# Reshaping a minibinder against a Morganellaceae Ig domain-containing protein

Our target was an Ig domain-containing protein from Morganellaceae: MMTTSFDGEYRKRDKNEDFGPLRLLKEIPKEVQAGRQPSYWVQMDFTGDDVFVLQGYMVFTSWSSQFGANEMATYSGELKVSDADTVDWLIEEVPVRSVSVNPSSLSVSVRKTDSFSVNVTPANATNKNYTVVSDKTSVATVSKVGHVVTVKGVAEGTANITVTTSDGNKTARCAVTVAA

We began with this 72-residue minibinder: QRLDRLRAFLVPSPFPDEDFLFFLLPLPNGQFVPMGIMSPDSRNTEEARRRMREAMRAMRGPFDELEERLRQ

Here is the predicted structure of the unmutated complex.
Amino acid sequence: MMTTSFDGEYRKRDKNEDFGPLRLLKEIPKEVQAGRQPSYWVQMDFTGDDVFVLQGYMVFTSWSSQFGANEMATYSGELKVSDADTVDWLIEEVPVRSVSVNPSSLSVSVRKTDSFSVNVTPANATNKNYTVVSDKTSVATVSKVGHVVTVKGVAEGTANITVTTSDGNKTARCAVTVAA
Amino acid sequence: QRLDRLRAFLVPSPFPDEDFLFFLLPLPNGQFVPMGIMSPDSRNTEEARRRMREAMRAMRGPFDELEERLRQ
Repeated sequence: MMTTSFDGEYRKRDKNEDFGPLRLLKEIPKEVQAGRQPSYWVQMDFTGDDVFVLQGYMVFTSWSSQFGANEMATYSGELKVSDADTVDWLIEEVPVRSVSVNPSSLSVSVRKTDSFSVNVTPANATNKNYTVVSDKTSVATVSKVGHVVTVKGVAEGTANITVTTSDGNKTARCAVTVAA
Repeated sequence: QRLDRLRAFLVPSPFPDEDFLFFLLPLPNGQFVPMGIMSPDSRNTEEARRRMREAMRAMRGPFDELEERLRQ
């Protein structure tokens, strides 16, 4: 069972309206007086990048404060898992934010190939898979290996190659001109 | 079972954040653990999880800034 104990200092600018240590000082006794456990949804990020986190309801088993003359006002808190069924150790998925292609336009001759690279942001996105489609396969066809898309010219004309991520359906396009 | 108490540094949000409280907890090994606590909500667990994830991601910058300051 995980228990986390910590100490901190009240700030001079803390406000009762803001959810913070001063509000907790008021709310925790109020919950106890009402016969309820002072339970809060908590996340702790153990890798510092929102990838390996603990989430769930935890209860304050203690909240105390010290107010002394000529001393900084301080608080001490202790959190314990309130219901194991609500607590998950998560490897959080990092969602795709955007996708881009480089270059964003190509000129290729009939029967020749050229390529562009696909970049998914952020670099640590969990699922970087994507699909690639030519809107005119009679003009240009495509294939991919890893982050590289190869474009083959089929006939004179223009085509757009659209990259679509599996996560979030983010899109980017490469404009292709095929010349004889 | 008595454990050393962790120091908790309050991390202010650059946005009005009436629903969340953020701490940065230094571990003895020199790592830092961002922690978010959400004001009580009668909504379902899935909504709480989603809101917390979004809030913690938005706090990436402030957490990073405080970590850098504390390492000095």

At the site, the binder's third strand paired with the target's strand from W41 to D45. Nearby lay target aromatics F6, F19 and F46, while the binder's helix reached toward acidic D88 and E92.

Every structure and binding outcome here was predicted by computer, and none was measured. Each design was compared with the parent sequence, meaning the best so far, and mutations always refer to the binder.

## 1. L21->F and R57->E

Binder L21 rested against target F19, G20 and P21, and R57 formed a salt bridge with target D50. Against the parent sequence, the pair likely tied on binding. The phenylalanine met target P21, R23 and L24, while the glutamate sat near like-charged E92, so a gain may have offset a loss.

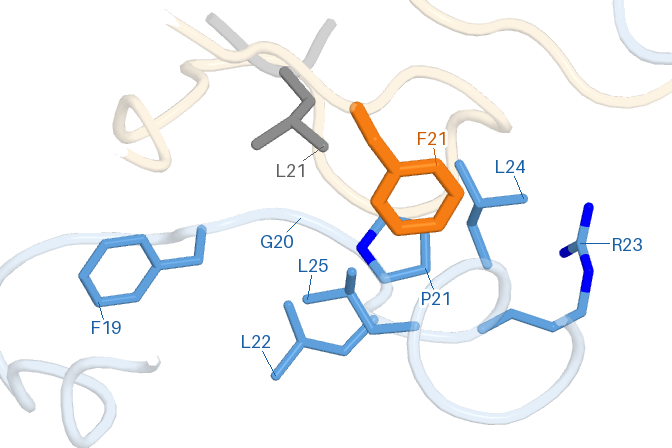
L21->F near target F19 through L25, with the old side chain gray, the new one orange and target residues blue. Throughout, dashed lines are the polar contacts of just the one model drawn; the discussion ignores those that don't recur across predictions.

## 2. G36->Y and R43->E

Binder G36 made a backbone hydrogen bond with target Q43, and binder R43 only grazed target Y57. These mutations were predicted to be detrimental to binding. No reliable arrangement emerged; perhaps the paired strands left little room for tyrosine.

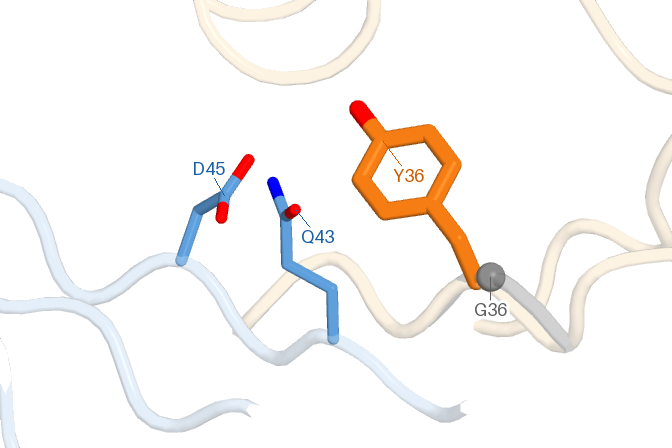
G36->Y beside target Q43 and D45.

## 3. A8->Y and V33->Y

Binder A8 touched target F6 and bonded to D7's backbone, while V33 nestled against target M44 and F46. With both tyrosines, predicted affinity fell sharply. The binder could not be placed with confidence, and either ring might have crowded its site.

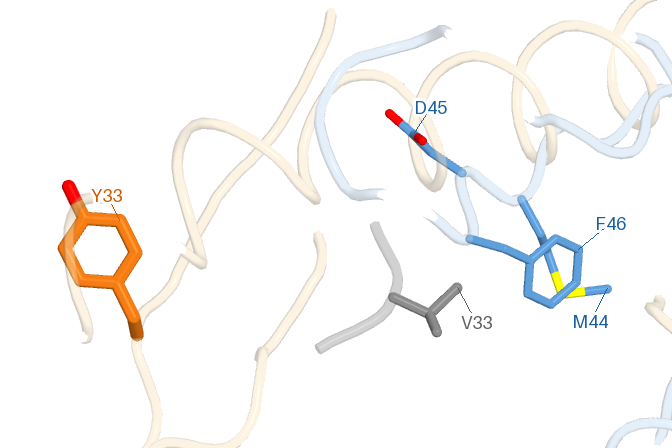
V33->Y, overlaid on the parent's pose, near target M44, D45 and F46.

## 4. P34->G and E46->A

Binder P34 touched target D45 and G48 and bonded to D45's backbone; E46 had no consistent partner. The mutations made predicted binding about the same. Glycine kept the backbone bond, suggesting that it mattered more than the proline ring.

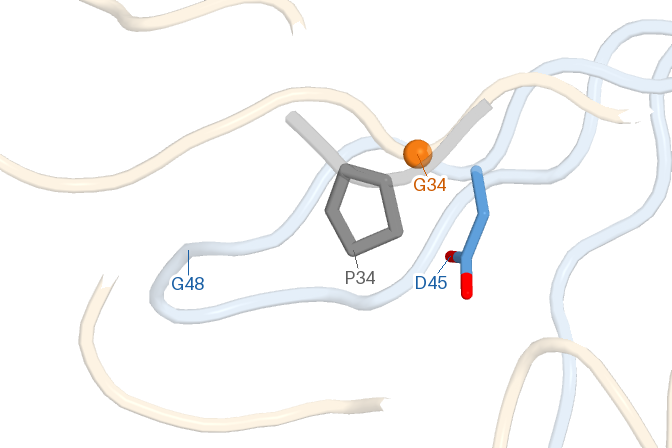
P34->G beside target D45 and G48.

## 5. S39->E

Binder S39 touched target F19 and hydrogen-bonded to R23. Carrying glutamate, the modelled complex appeared about as stable as the parent's. A salt bridge formed with target R23, but repulsion from nearby E27 may have cancelled the benefit.

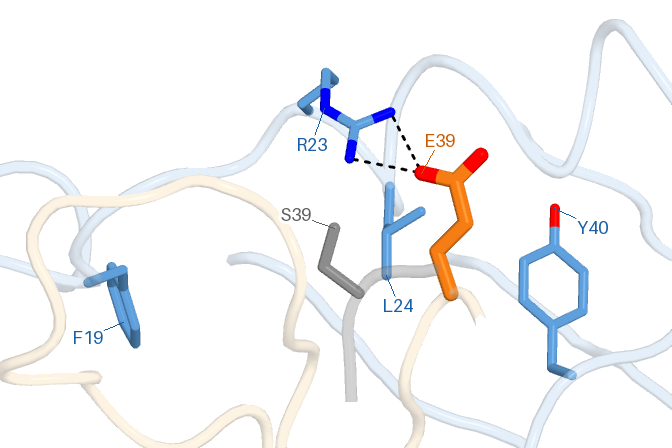
S39->E among target F19, R23, L24 and Y40.

## 6. R5->I and R49->V

Both arginines formed salt bridges, binder R5 with target D7 and R49 with target D88. This design likely lost to the parent sequence on binding. Its placement was uncertain, and although neither replacement could keep a bridge, we could not tell which mattered.

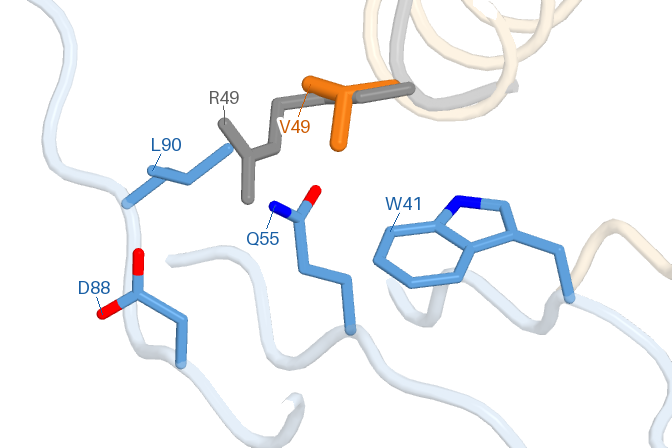
R49->V near target W41, Q55, D88 and L90.

## 7. F32->N, G36->D and S39->Y

Binder F32 brushed target D45, G36 paired with target Q43, and S39 met target F19 and R23. The trio was predicted to be highly detrimental, with no trustworthy complex. Both replacements of G36 had now fared poorly, hinting at a need for glycine, though neither was tested alone.

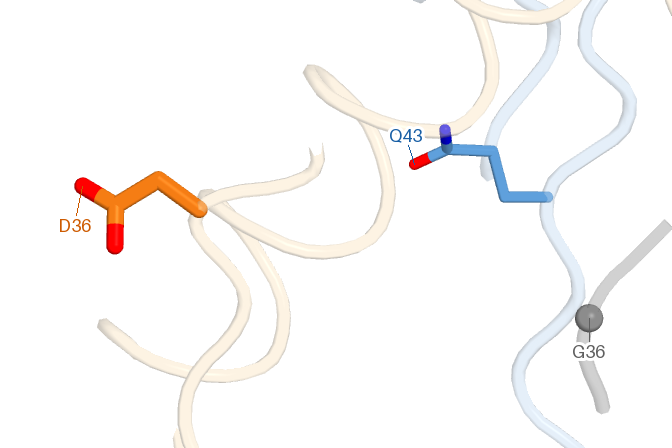
G36->D, overlaid on the parent's pose, beside target Q43.

## 8. L10->F

Binder L10, in a loop, leaned on target R11. With phenylalanine there, predicted affinity held roughly steady. The ring met target D18, G20 and P21 instead, and binder F23 lost touch with target F6, apparently an even trade.

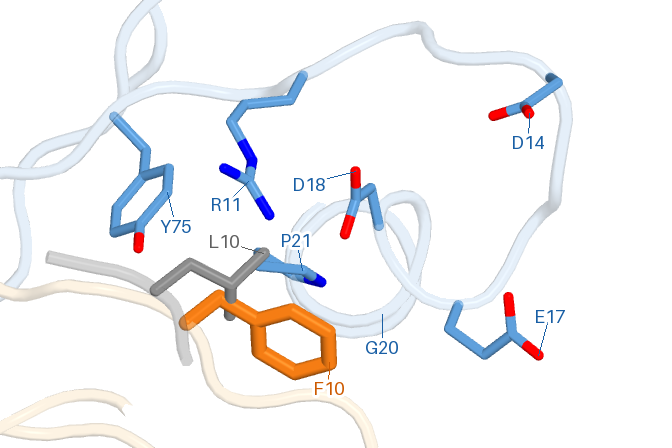
L10->F near target R11, D18, G20 and P21.

## 9. F32->N, P34->R and A48->I

Binder F32 skimmed target D45, P34 paired with that same residue, and A48 touched target W41 from the helix. Together, the mutations made predicted binding stronger, and this design became the parent sequence.

The asparagine made only slight contact. The arginine kept the strand pairing and added a hydrogen bond to target G48's backbone, while isoleucine offered W41 more hydrophobic surface. Any of the three could have contributed.

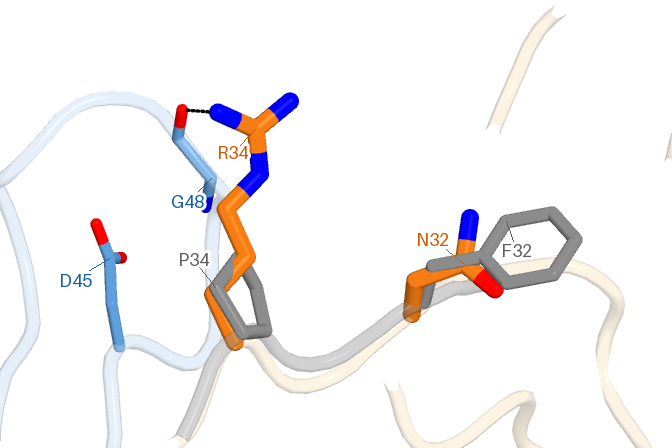
P34->R and F32->N near target D45 and G48.

## 10. I48->V

Binder I48 lay against target W41. Carrying valine, the modelled complex appeared about as stable as the parent's. Valine still reached the tryptophan, so the extra carbon seemed dispensable.

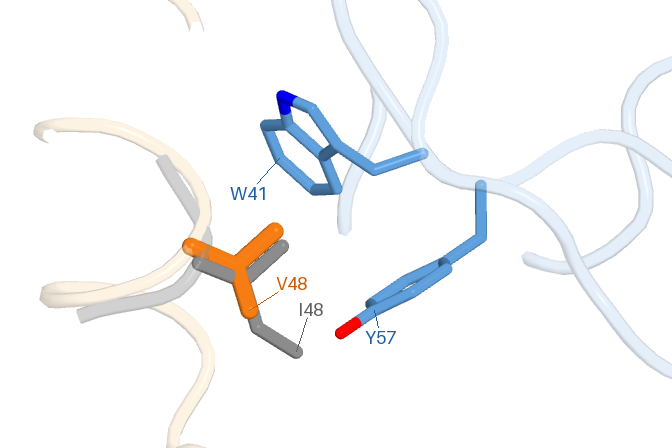
I48->V near target W41 and Y57.

## 11. R34->M

Binder R34 bonded to the backbones of target D45 and G48. Methionine likely tied with the parent sequence on binding. It kept the D45 bond and touched target D45 and T47, again suggesting that this position worked mainly through its backbone.

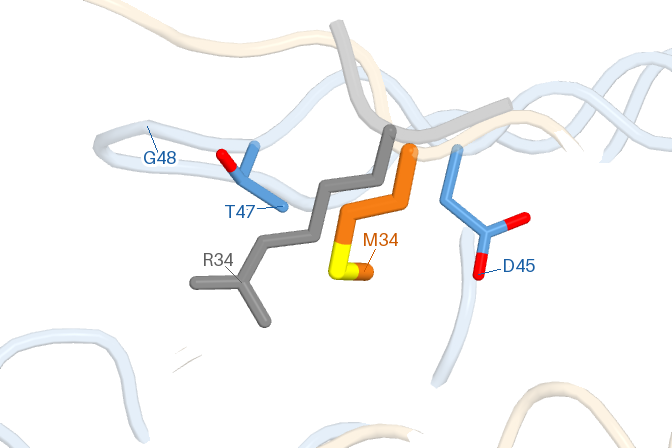
R34->M beside target D45, T47 and G48.

## 12. R5->L

Binder R5 touched target S5, hydrogen-bonded to F6's backbone and formed a salt bridge with D7. Leucine was predicted to be beneficial for binding, and this design became the parent sequence.

The bridge disappeared, but binder L5 and L3 both gained backbone bonds with target S5, and L3 reached target F46. Better pairing along the binder's N-terminus probably outweighed the lost charge.

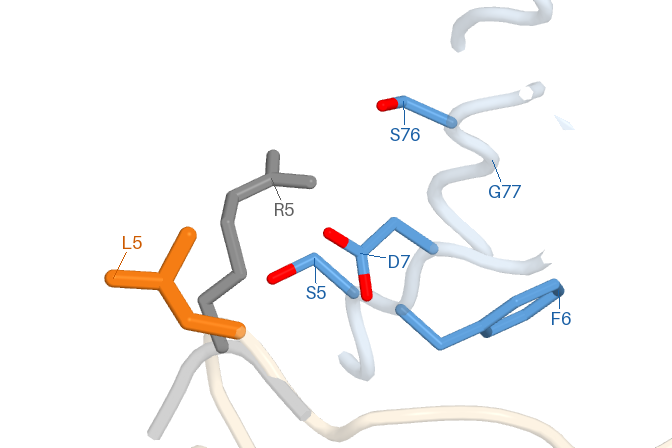
R5->L beside target S5, F6 and D7.

## 13. R49->L

Binder R49 lay against target W41 and Q55, hydrogen-bonded to Q55 and formed a salt bridge with D88. With leucine, predicted affinity fell. It still touched W41 and Q55 but made neither polar bond, so arginine's charged tip probably mattered. That could also help explain design 6.

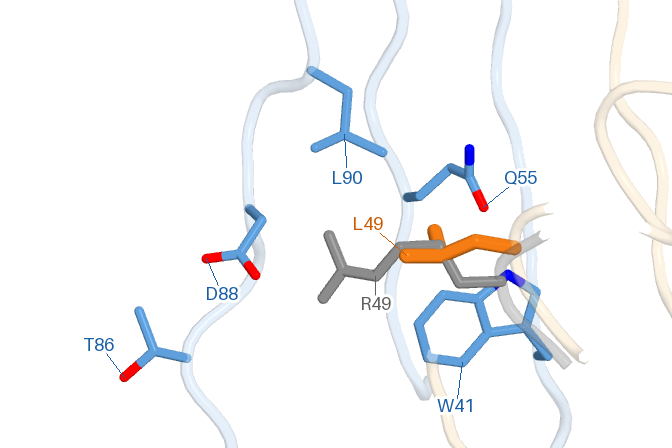
R49->L among target W41, Q55, T86, D88 and L90.

## 14. D19->E, I37->Y and R57->L

Binder D19 touched target F19 and paired with R23, I37 sat among target F19, Y40 and V42, and R57 now bridged to target E92. The mutations made predicted binding much weaker, leaving no dependable structure. Tyrosine may have overfilled the hydrophobic site, though the other changes could share the blame.

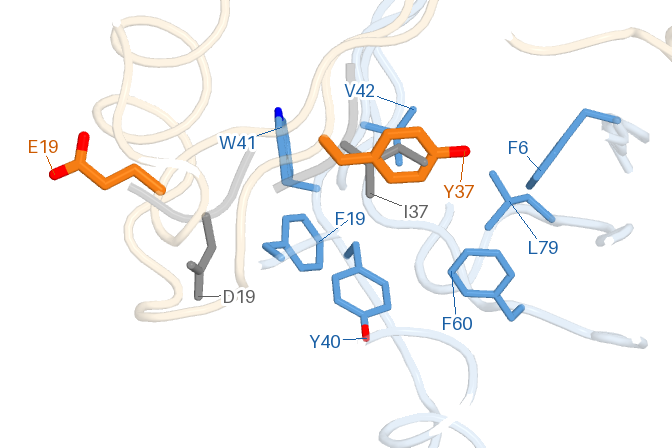
I37->Y and D19->E near target F6, F19, Y40 and V42.

## 15. L6->P

Binder L6 made backbone hydrogen bonds with target S5 and D7. Carrying proline, the modelled complex appeared less stable than the parent's. Both bonds vanished, leaving only faint contact with target F6 and D7. Proline lacks an amide hydrogen and restricts the backbone, which probably disrupted the pairing.

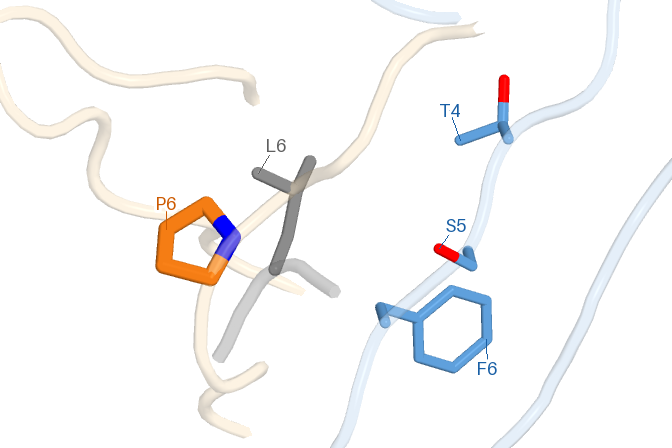
L6->P beside target T4, S5 and F6.

## 16. D4->P and M35->E

Binder D4 grazed target T3 and S5, while M35 sat among target F6, V42, M44 and L79. The pair likely lost heavily on binding. No convincing placement emerged; a charge in that hydrophobic pocket or a proline in the first strand could each have been costly.

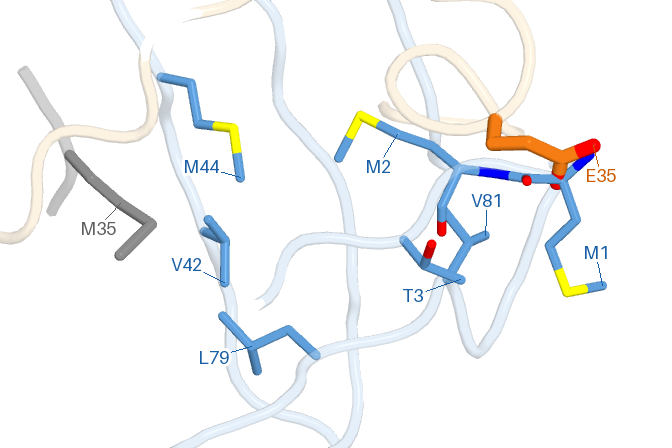
M35->E, overlaid on the parent's pose, near target V42, M44 and L79.

## 17. Q31->S and M35->F

Binder Q31 hydrogen-bonded to target T47's backbone, and M35 occupied the pocket beside target V42 and M44. These mutations were predicted to be detrimental. Serine lost the bond, while phenylalanine kept methionine's neighbours. The missing bond or a poorer fit of the rigid ring might have been responsible.

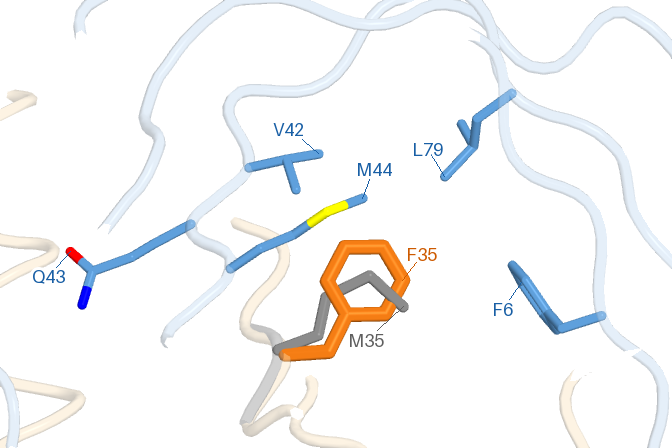
Q31->S was accompanied by M35->F, the mutation shown here among target F6, V42, M44 and L79.

## 18. E18->Y and D19->M

Binder E18 had no lasting contact, while D19 touched target F19 and formed a salt bridge with R23. With both mutations, predicted affinity rose, and this design became the parent sequence.

Tyrosine only skimmed target F19, but methionine spread across F19, G20, P21 and L24, and binder P16 gained a backbone bond with F19. This patch seemed to favor hydrophobic coverage over a salt bridge, although the mutations were never separated.

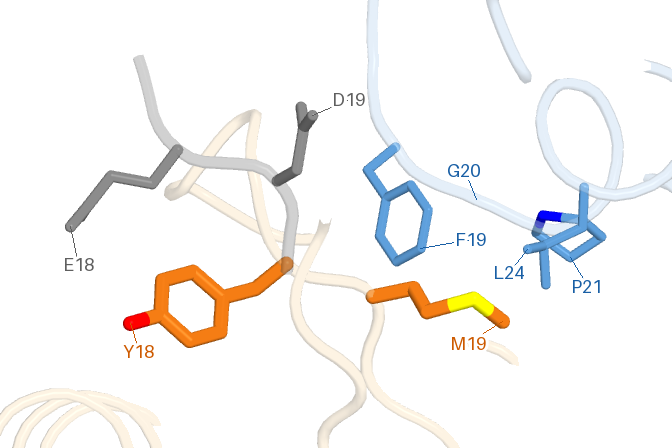
D19->M and E18->Y near target F19, G20, P21 and L24, with the earlier binder overlaid on the new pose.

## What the predictions favor

The best design overall carried R5->L, E18->Y, D19->M, F32->N, P34->R and A48->I: QRLDLLRAFLVPSPFPDYMFLFFLLPLPNGQNVRMGIMSPDSRNTEEIRRRMREAMRAMRGPFDELEERLRQ

It was predicted to bind far better than the starting design, with a confidently modelled interface.

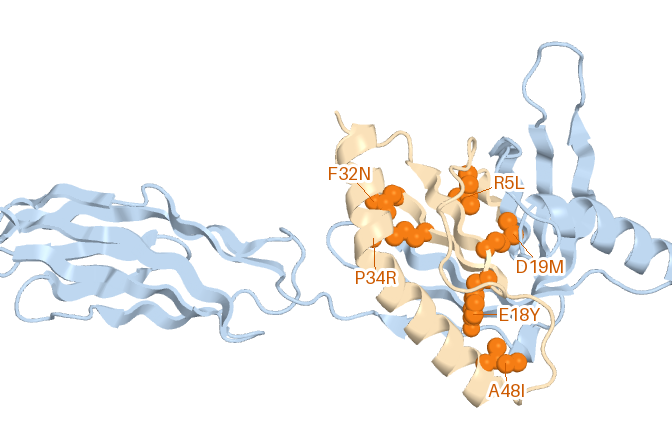
The final complex, with the target pale blue, the binder pale orange and side chains that differ from the start as orange spheres.

So what did this target want? Above all, the predictions favored backbone pairing along two stretches: the binder's N-terminus with target M1 through D7, and its third strand with target W41 through T47. Leucine suited binder position 5, while position 34 accepted varied side chains that preserved the pairing.

They also favored modestly sized hydrophobic side chains: binder V33 against target M44 and F46, M35 against F6, V42 and M44, and I37 against F19, Y40 and V42. Methionine at binder position 19 covered the patch around target P21, and isoleucine or valine at 48 suited target W41. Binder R49 was worth keeping for its polar bonds, including the bridge to target D88.

The clearest things to avoid were proline at binder position 6 and removing the arginine at 49. The predictions also argued against replacing binder G36, placing aromatic rings at 8, 33, 35 or 37, or putting a charge at 35, though each of those was tested only alongside other mutations.